The target is the copper amine oxidase-like N-terminal domain-containing protein from Caldisericota.

Target sequence: MPVNFIPKTKIVLQVGNSVALVNDKTVKLDASPKIVKDRTLVPLRFIAEAFGADVQWNSVFKLVIIKLQDKEIILQIGTSYASVGDKKYILDTAPIIDKGYTMVPIRFIAEALNSSVEWDSTTKTVTIVYPK

Starting binder, the first reference: MSLFKYKEISKKEFSELFETLEELVEFLRKNGLDKQADFVEEELGGDLRMVQKILYFKMLMGEMDDVDEEKKEVAKEIVEAVAKAAEKKRKKR

Modelled complex:
Amino acid sequence: MPVNFIPKTKIVLQVGNSVALVNDKTVKLDASPKIVKDRTLVPLRFIAEAFGADVQWNSVFKLVIIKLQDKEIILQIGTSYASVGDKKYILDTAPIIDKGYTMVPIRFIAEALNSSVEWDSTTKTVTIVYPK
Amino acid sequence: MSLFKYKEISKKEFSELFETLEELVEFLRKNGLDKQADFVEEELGGDLRMVQKILYFKMLMGEMDDVDEEKKEVAKEIVEAVAKAAEKKRKKR
Repeated sequence: MPVNFIPKTKIVLQVGNSVALVNDKTVKLDASPKIVKDRTLVPLRFIAEAFGADVQWNSVFKLVIIKLQDKEIILQIGTSYASVGDKKYILDTAPIIDKGYTMVPIRFIAEALNSSVEWDSTTKTVTIVYPK
Repeated sequence: MSLFKYKEISKKEFSELFETLEELVEFLRKNGLDKQADFVEEELGGDLRMVQKILYFKMLMGEMDDVDEEKKEVAKEIVEAVAKAAEKKRKKR
């Protein structure tokens, strides 16, 4: 099967709302988007898995390891460094854990997961589409 | 001086030294790194590919901040030993 054809997945999240939309179907979130130090943070595992990624956790170094298609992403809780493929990436703010879930800036989602991200400041809504 | 000085060892070169986790552990023990071998076997967890991903990440980040200083030092010693072995293998061609 050709691996270069991936159906689009659309996710809609809202700050403070535990209900998300995935391809227009409602899904309950365990960790809602939130604003921290003027950055909108979103739940990474939920988004990555909705795009078909494999997500693993290493408790020794507090790493989140993501495999999406042929791209591998590693980030560490509490630091602003991640690897995207074989390259170093600097996040706007360090990933944090909220209610047991890793939260990352929306800019990281766009760049690391090859997604388009739109932010509506009036409704505090994030729309994410993968692949871009 | 930084102890993480790596000549551009590729991810492939780093990961191809060992076929099994047991080979990595044995390599560490043979090089006098028993504490590090124990860490890989008992604490770090996962299979060889996961261990290699973690070690390569630590090599790439170099002096990244890490709250557990002991684990940071153990990881550095492992990474340095593996990177040196990869460099030595490259020179043999």

All structures and binding effects described here come from prediction, and none from measurement.

Problem: How do the binder replacements F57Y and M61E in helix 4, with D65E in the following loop, affect binding?

Solution: The mutant is predicted to bind far worse, and the reference stays. Y57 gains hydrogen bonds to the target backbone but loses target Q76 and A82. E61 gives up methionine's packing against target Y81, A82, S83 and K88, while E65 loses only glancing contacts. A charge probably suits methionine's patch poorly, though no replacement is tested alone.

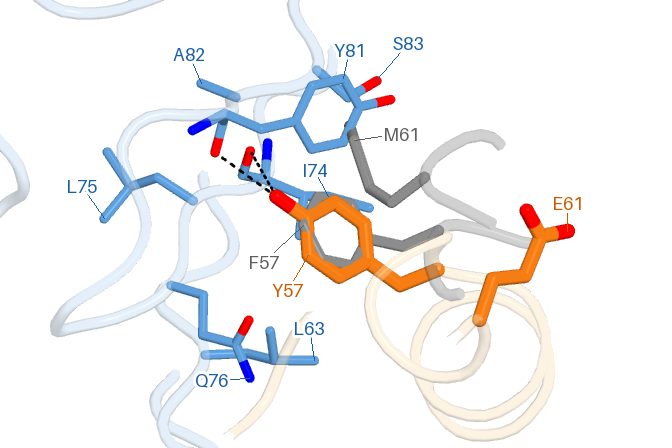
Binder F57Y and M61E near target I74, Y81 and S83, with old side chains gray, new ones orange and target residues blue. The close-ups each come from a single predicted structure, whose polar contacts are dashed; the discussion ignores those that don't recur across predictions.

Problem: What about F39V in binder helix 3, M61F in helix 4 and K71W in helix 5?

Solution: A much weaker binder is expected, so none is kept. In the reference, F39 and K71 rest against target V60 and F61, and binder M61 covers target Y81 to S83. The mutant cannot be placed reliably, so its contacts offer no explanation.

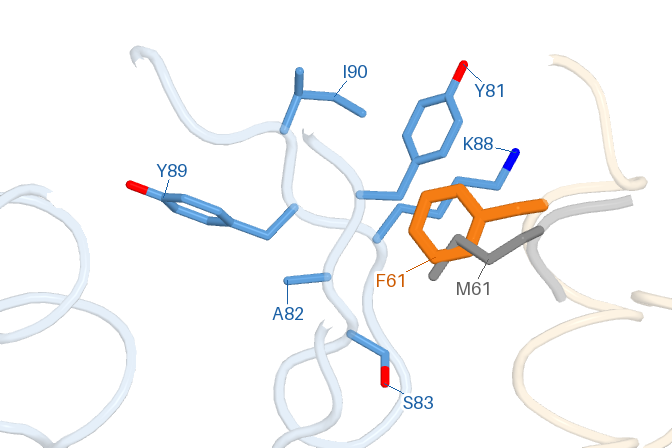
Binder M61F with target Y81, A82, S83 and K88.

Problem: Does E19D, in a binder loop, make a difference?

Solution: E19D is predicted to bind better and becomes the reference. Neither glutamate nor the shorter aspartate touches the target steadily, and binder K11 loses its salt bridge to target D86. The contacts do not explain the gain.

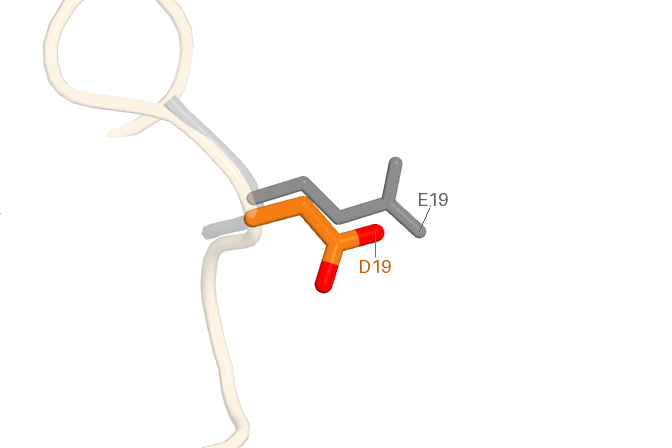
Binder E19D, with no target residue near enough to draw.

Problem: How does L44F, in the binder loop before helix 4, compare?

Solution: It is expected to be a weaker binder, and leucine stays. Both residues make a backbone hydrogen bond to target N58 and touch target F61, but phenylalanine loses target V60. The flat ring may fit this spot less well than branched leucine.

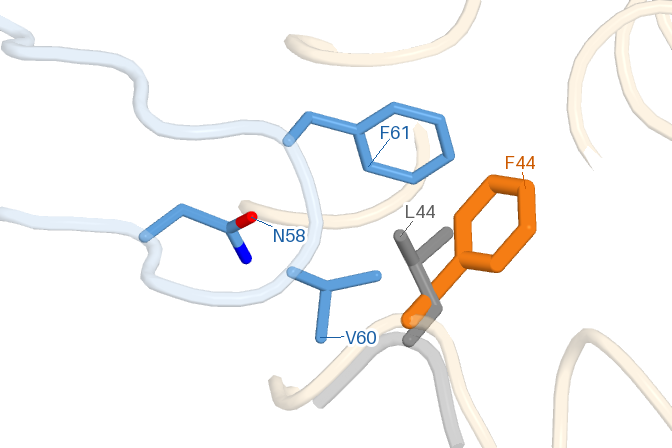
Binder L44F beside target N58, V60 and F61.

Problem: What follows from the binder's helical replacements F39M and K71R, with D66Q in a loop?

Solution: Binding is predicted to be far worse, leaving the reference unchanged. The replacements alter two residues lying against target V60 and F61, plus the aspartate that hydrogen-bonds to target Q76. No dependable bound arrangement emerges, so the cause remains open.

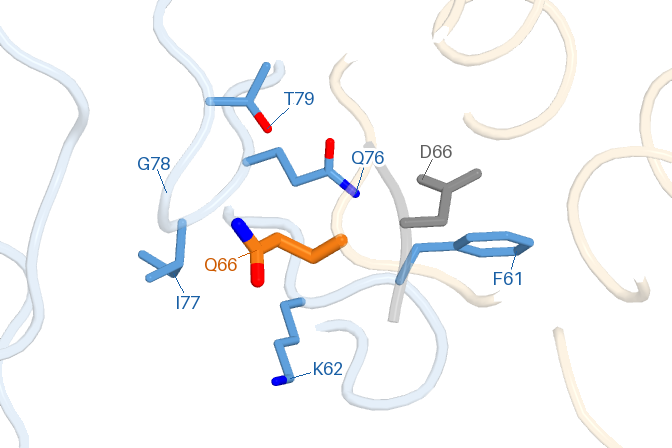
Binder D66Q near target K62, Q76 and G78.

Problem: What does V67M do in the binder loop before helix 5?

Solution: This mutant is predicted to bind worse and is dropped. Valine leans on target K62, whereas methionine finds no lasting partner. A compact side chain may be easier to hold there than a long, flexible one.

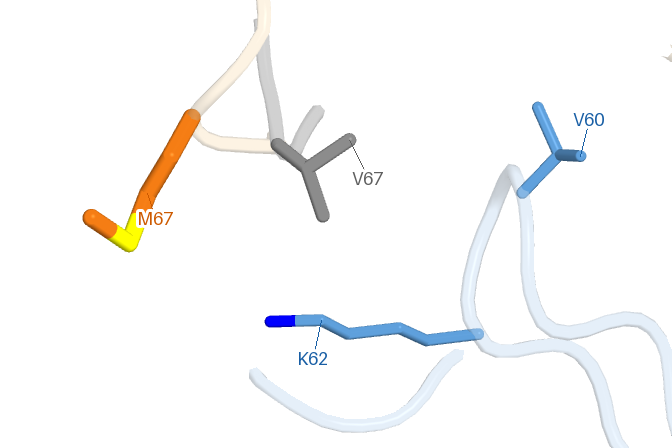
Binder V67M with target V60 and K62.

Problem: How does the binder fare with M50E in helix 4, plus M64A and D66K in the next loop?

Solution: It is expected to be a much weaker binder, and the reference stands. M50 packs against target Q56 and I65, but E50 only grazes Q56. A64 sits more closely on target Y81, and K66 trades the hydrogen bond to target Q76 for contact with T79. Losing nonpolar cover on target I65 plausibly contributes.

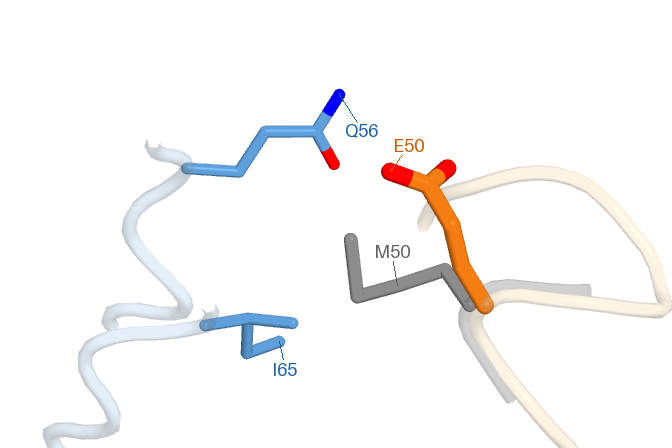
Binder M50E beside target Q56 and I65.

Problem: What happens when binder F39V in helix 3 is paired with the loop replacement L44Y?

Solution: The pair is predicted to bind far worse and is not kept. The small V39 no longer reaches target V60 or F61. Y44 retains target F61 but loses V60 and the backbone hydrogen bond to N58. New contacts from binder D65 to target Q76 and T79 apparently cannot make up for uncovering the hydrophobic target loop at V60.

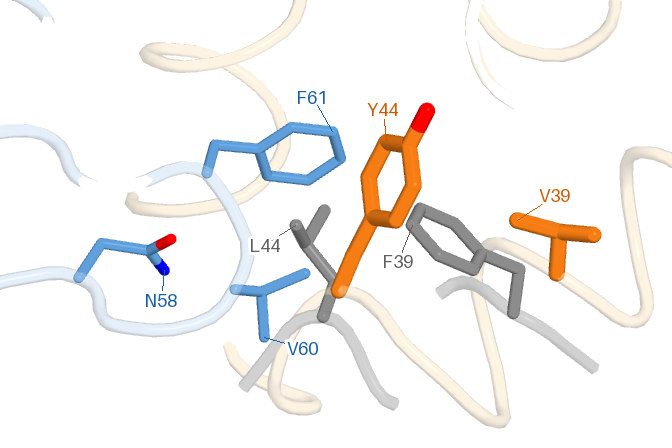
Binder L44Y and F39V around target N58, V60 and F61.

Problem: What is the effect of binder L60Y in helix 4, M64Q in the loop and K71L in helix 5?

Solution: Much weaker binding is predicted, so the reference holds. Y60 leaves target K88 and merely brushes D86, Q64 loses a faint contact with target Y81, and L71 keeps target F61 but not V60. Binder F39 and L44 also release target V60, which may outweigh the contacts gained along helix 4.

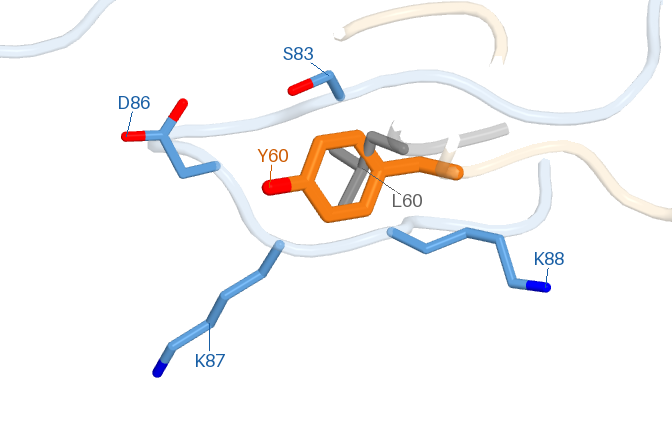
Binder L60Y near target S83, D86, K87 and K88.

Problem: How do K53R and K58F, both in binder helix 4, change things?

Solution: The mutant is expected to be a stronger binder, and both replacements carry forward. R53 preserves the salt bridge to target E72, although it lies near the positive target K67. K58 has no steady contact, but F58 packs against target F61, L63 and Q76. Binder M61 and E63 also gain hydrogen bonds, to target K88 and Y81 respectively. The added hydrophobic packing is a likely reason, but the two replacements are not separated.

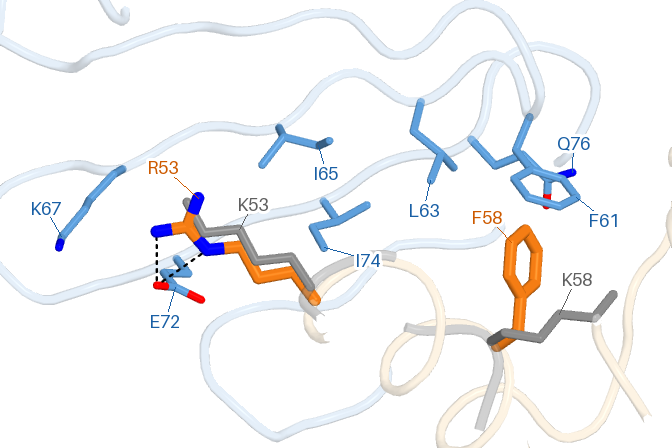
Binder K53R and K58F with target F61, L63, K67, E72 and Q76.

Problem: What comes of D66M in the binder loop after helix 4?

Solution: D66M is predicted to bind worse, so aspartate remains. In this reference D66 touches target G78, while methionine makes no stable contact. Binder E63 and D65 both lose hydrogen bonds to target Y81, suggesting that aspartate helps position the loop.

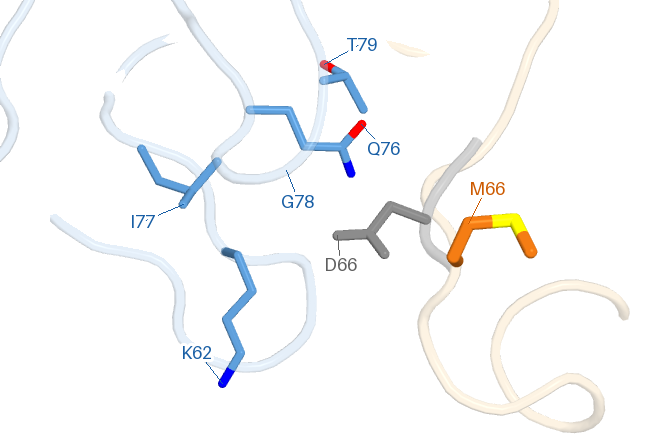
Binder D66M near target K62, G78 and T79.

Problem: How do the binder's helical replacements F39Y and F57Y perform with E63Q in a loop?

Solution: The expected result is a far weaker binder, and none is adopted. Y39 loses target F61, Y57 loses target Q76, Y81 and S83, and Q63 loses the hydrogen bond to target Y81. The added hydroxyls may be awkward in closely packed sites, though the loop change could also matter.

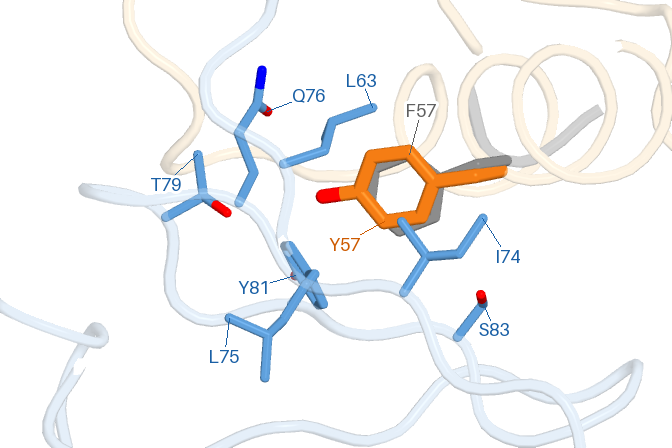
Binder F57Y among target L63, I74, Q76, Y81 and S83.

Problem: Does I54V in binder helix 4 make a difference?

Solution: I54V is predicted to bind about as well as the reference, which stays. Valine touches target N58, F61 and L63 just as isoleucine does, so the extra carbon seems dispensable.

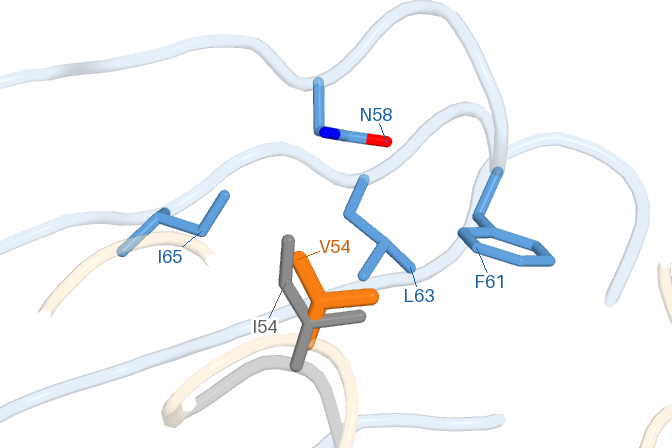
Binder I54V with target N58, F61 and L63.

Problem: What results from L60M in binder helix 4 together with E63S in the following loop?

Solution: A weaker binder is expected, and the reference is retained. L60 lies against target D86 and K87, while M60 keeps K87 and swaps D86 for target S83 and K88. The short S63 loses glutamate's packing and hydrogen bond with target Y81. Binder F57 also leaves Y81, and binder D65 loses its hydrogen bonds to target Q76 and Y81. A looser hold around Y81 may explain the result, though neither replacement is tried alone.

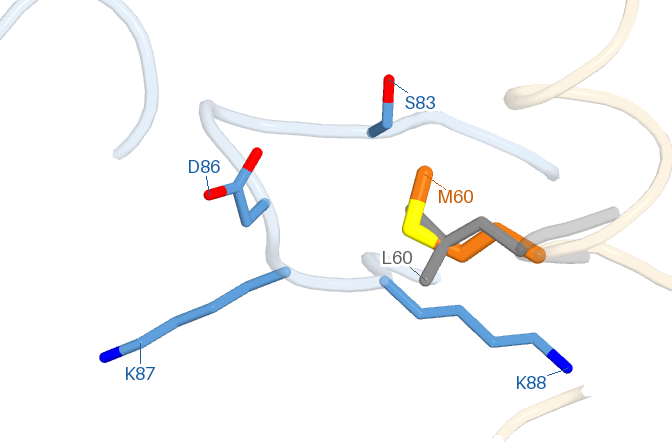
Binder L60M near target S83, D86, K87 and K88.

Problem: What do binder L44G in a loop and R53A and M61F in helix 4 do together?

Solution: This mutant is predicted to bind far worse and is set aside. G44 loses target N58, V60 and F61, and A53 exchanges the salt bridge to target E72 for contact with I65. Binder F61 loses target S83 and the backbone hydrogen bond to K88. The binder shifts on the target, perhaps because several anchors weaken at once.

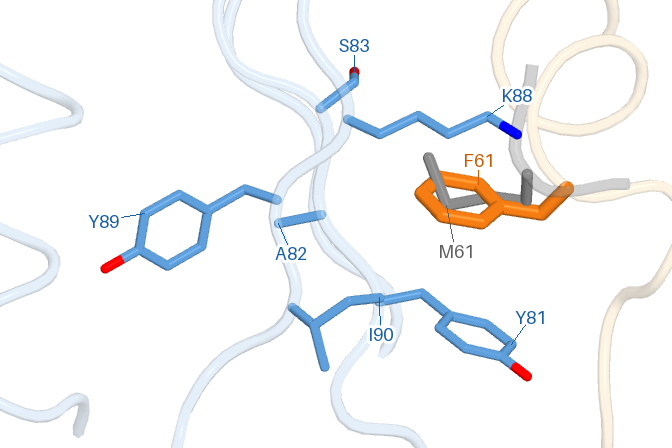
Binder M61F beside target Y81, A82, S83 and K88.

Problem: How does the binder respond to M1E at its N-terminus, with I54V and M59L in helix 4?

Solution: It is predicted to bind better, and all three replacements enter the reference. Binder positions 1 and 59 have no lasting contact with the target before or after, and V54 keeps isoleucine's partners, target N58, F61 and L63. Since I54V alone makes little predicted difference, the gain presumably involves M1E, M59L or the combination, but the contacts do not show why.

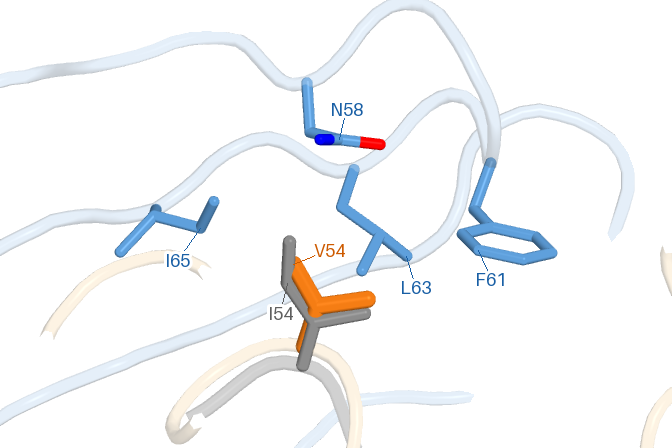
Binder I54V beside target N58, F61, L63 and I65.

Problem: What is the effect of M50H, F57I and F58L, all in binder helix 4?

Solution: The mutant is expected to be a far weaker binder, so the reference stays. H50 loses target Q56 and only skims I65. I57 keeps target I74 and S83 but gives up L63, Q76, Y81 and A82, while L58 holds target F61 but not L63. The smaller aliphatic side chains probably cannot cover the target's strands as the rings do, although the histidine may share the blame.

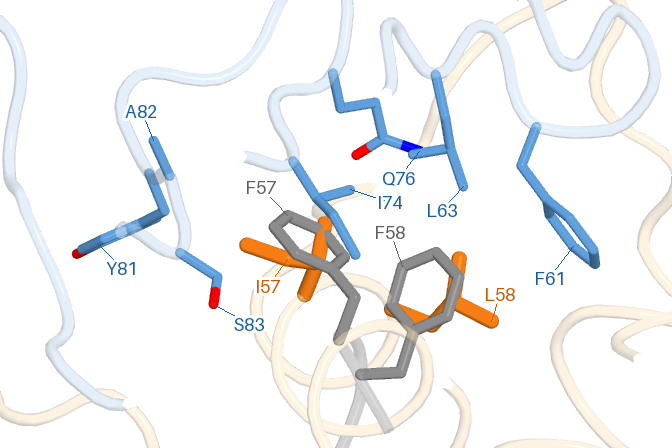
Binder F57I and F58L among target F61, L63, I74, Q76 and S83.

The best design overall carries M1E, E19D, K53R, I54V, K58F and M59L. It is predicted to bind far better than the starting binder, with a confidently modelled interface.

Final binder: ESLFKYKEISKKEFSELFDTLEELVEFLRKNGLDKQADFVEEELGGDLRMVQRVLYFFLLMGEMDDVDEEKKEVAKEIVEAVAKAAEKKRKKR

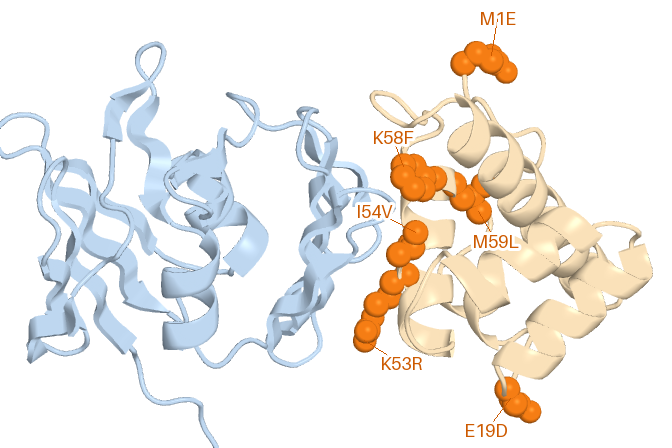
The whole final complex, with the target pale blue, the binder pale orange and the side chains that differ from the start as orange spheres.

For this target, the predictions favor a helix that lays nonpolar side chains across its strands. Binder F57 spans target L63, I74, Q76 and Y81 to S83, and binder F58 adds a ring against target F61 and L63. Methionines at binder positions 50 and 61 cover target I65 and the patch around A82 respectively, while position 54 accepts either valine or isoleucine. The target loop at V60 and F61 is best covered by phenylalanine at binder position 39 and leucine at 44, with binder K71 alongside.

Around this core, the predictions favor a positive side chain at binder position 53 to pair with target E72, and leucine at 60 against target D86 to K88. They also favor the acidic binder loop of E63, D65 and D66, which meets target Y81, Q76 and K62, followed by a compact valine at 67. They disfavor a ring at binder position 44 and methionine at 66 or 67. Tyrosine at 39 or 57, smaller side chains in place of the interface phenylalanines, and glutamate at 50 or 61 also look best avoided, though that evidence comes only from mutants with several replacements.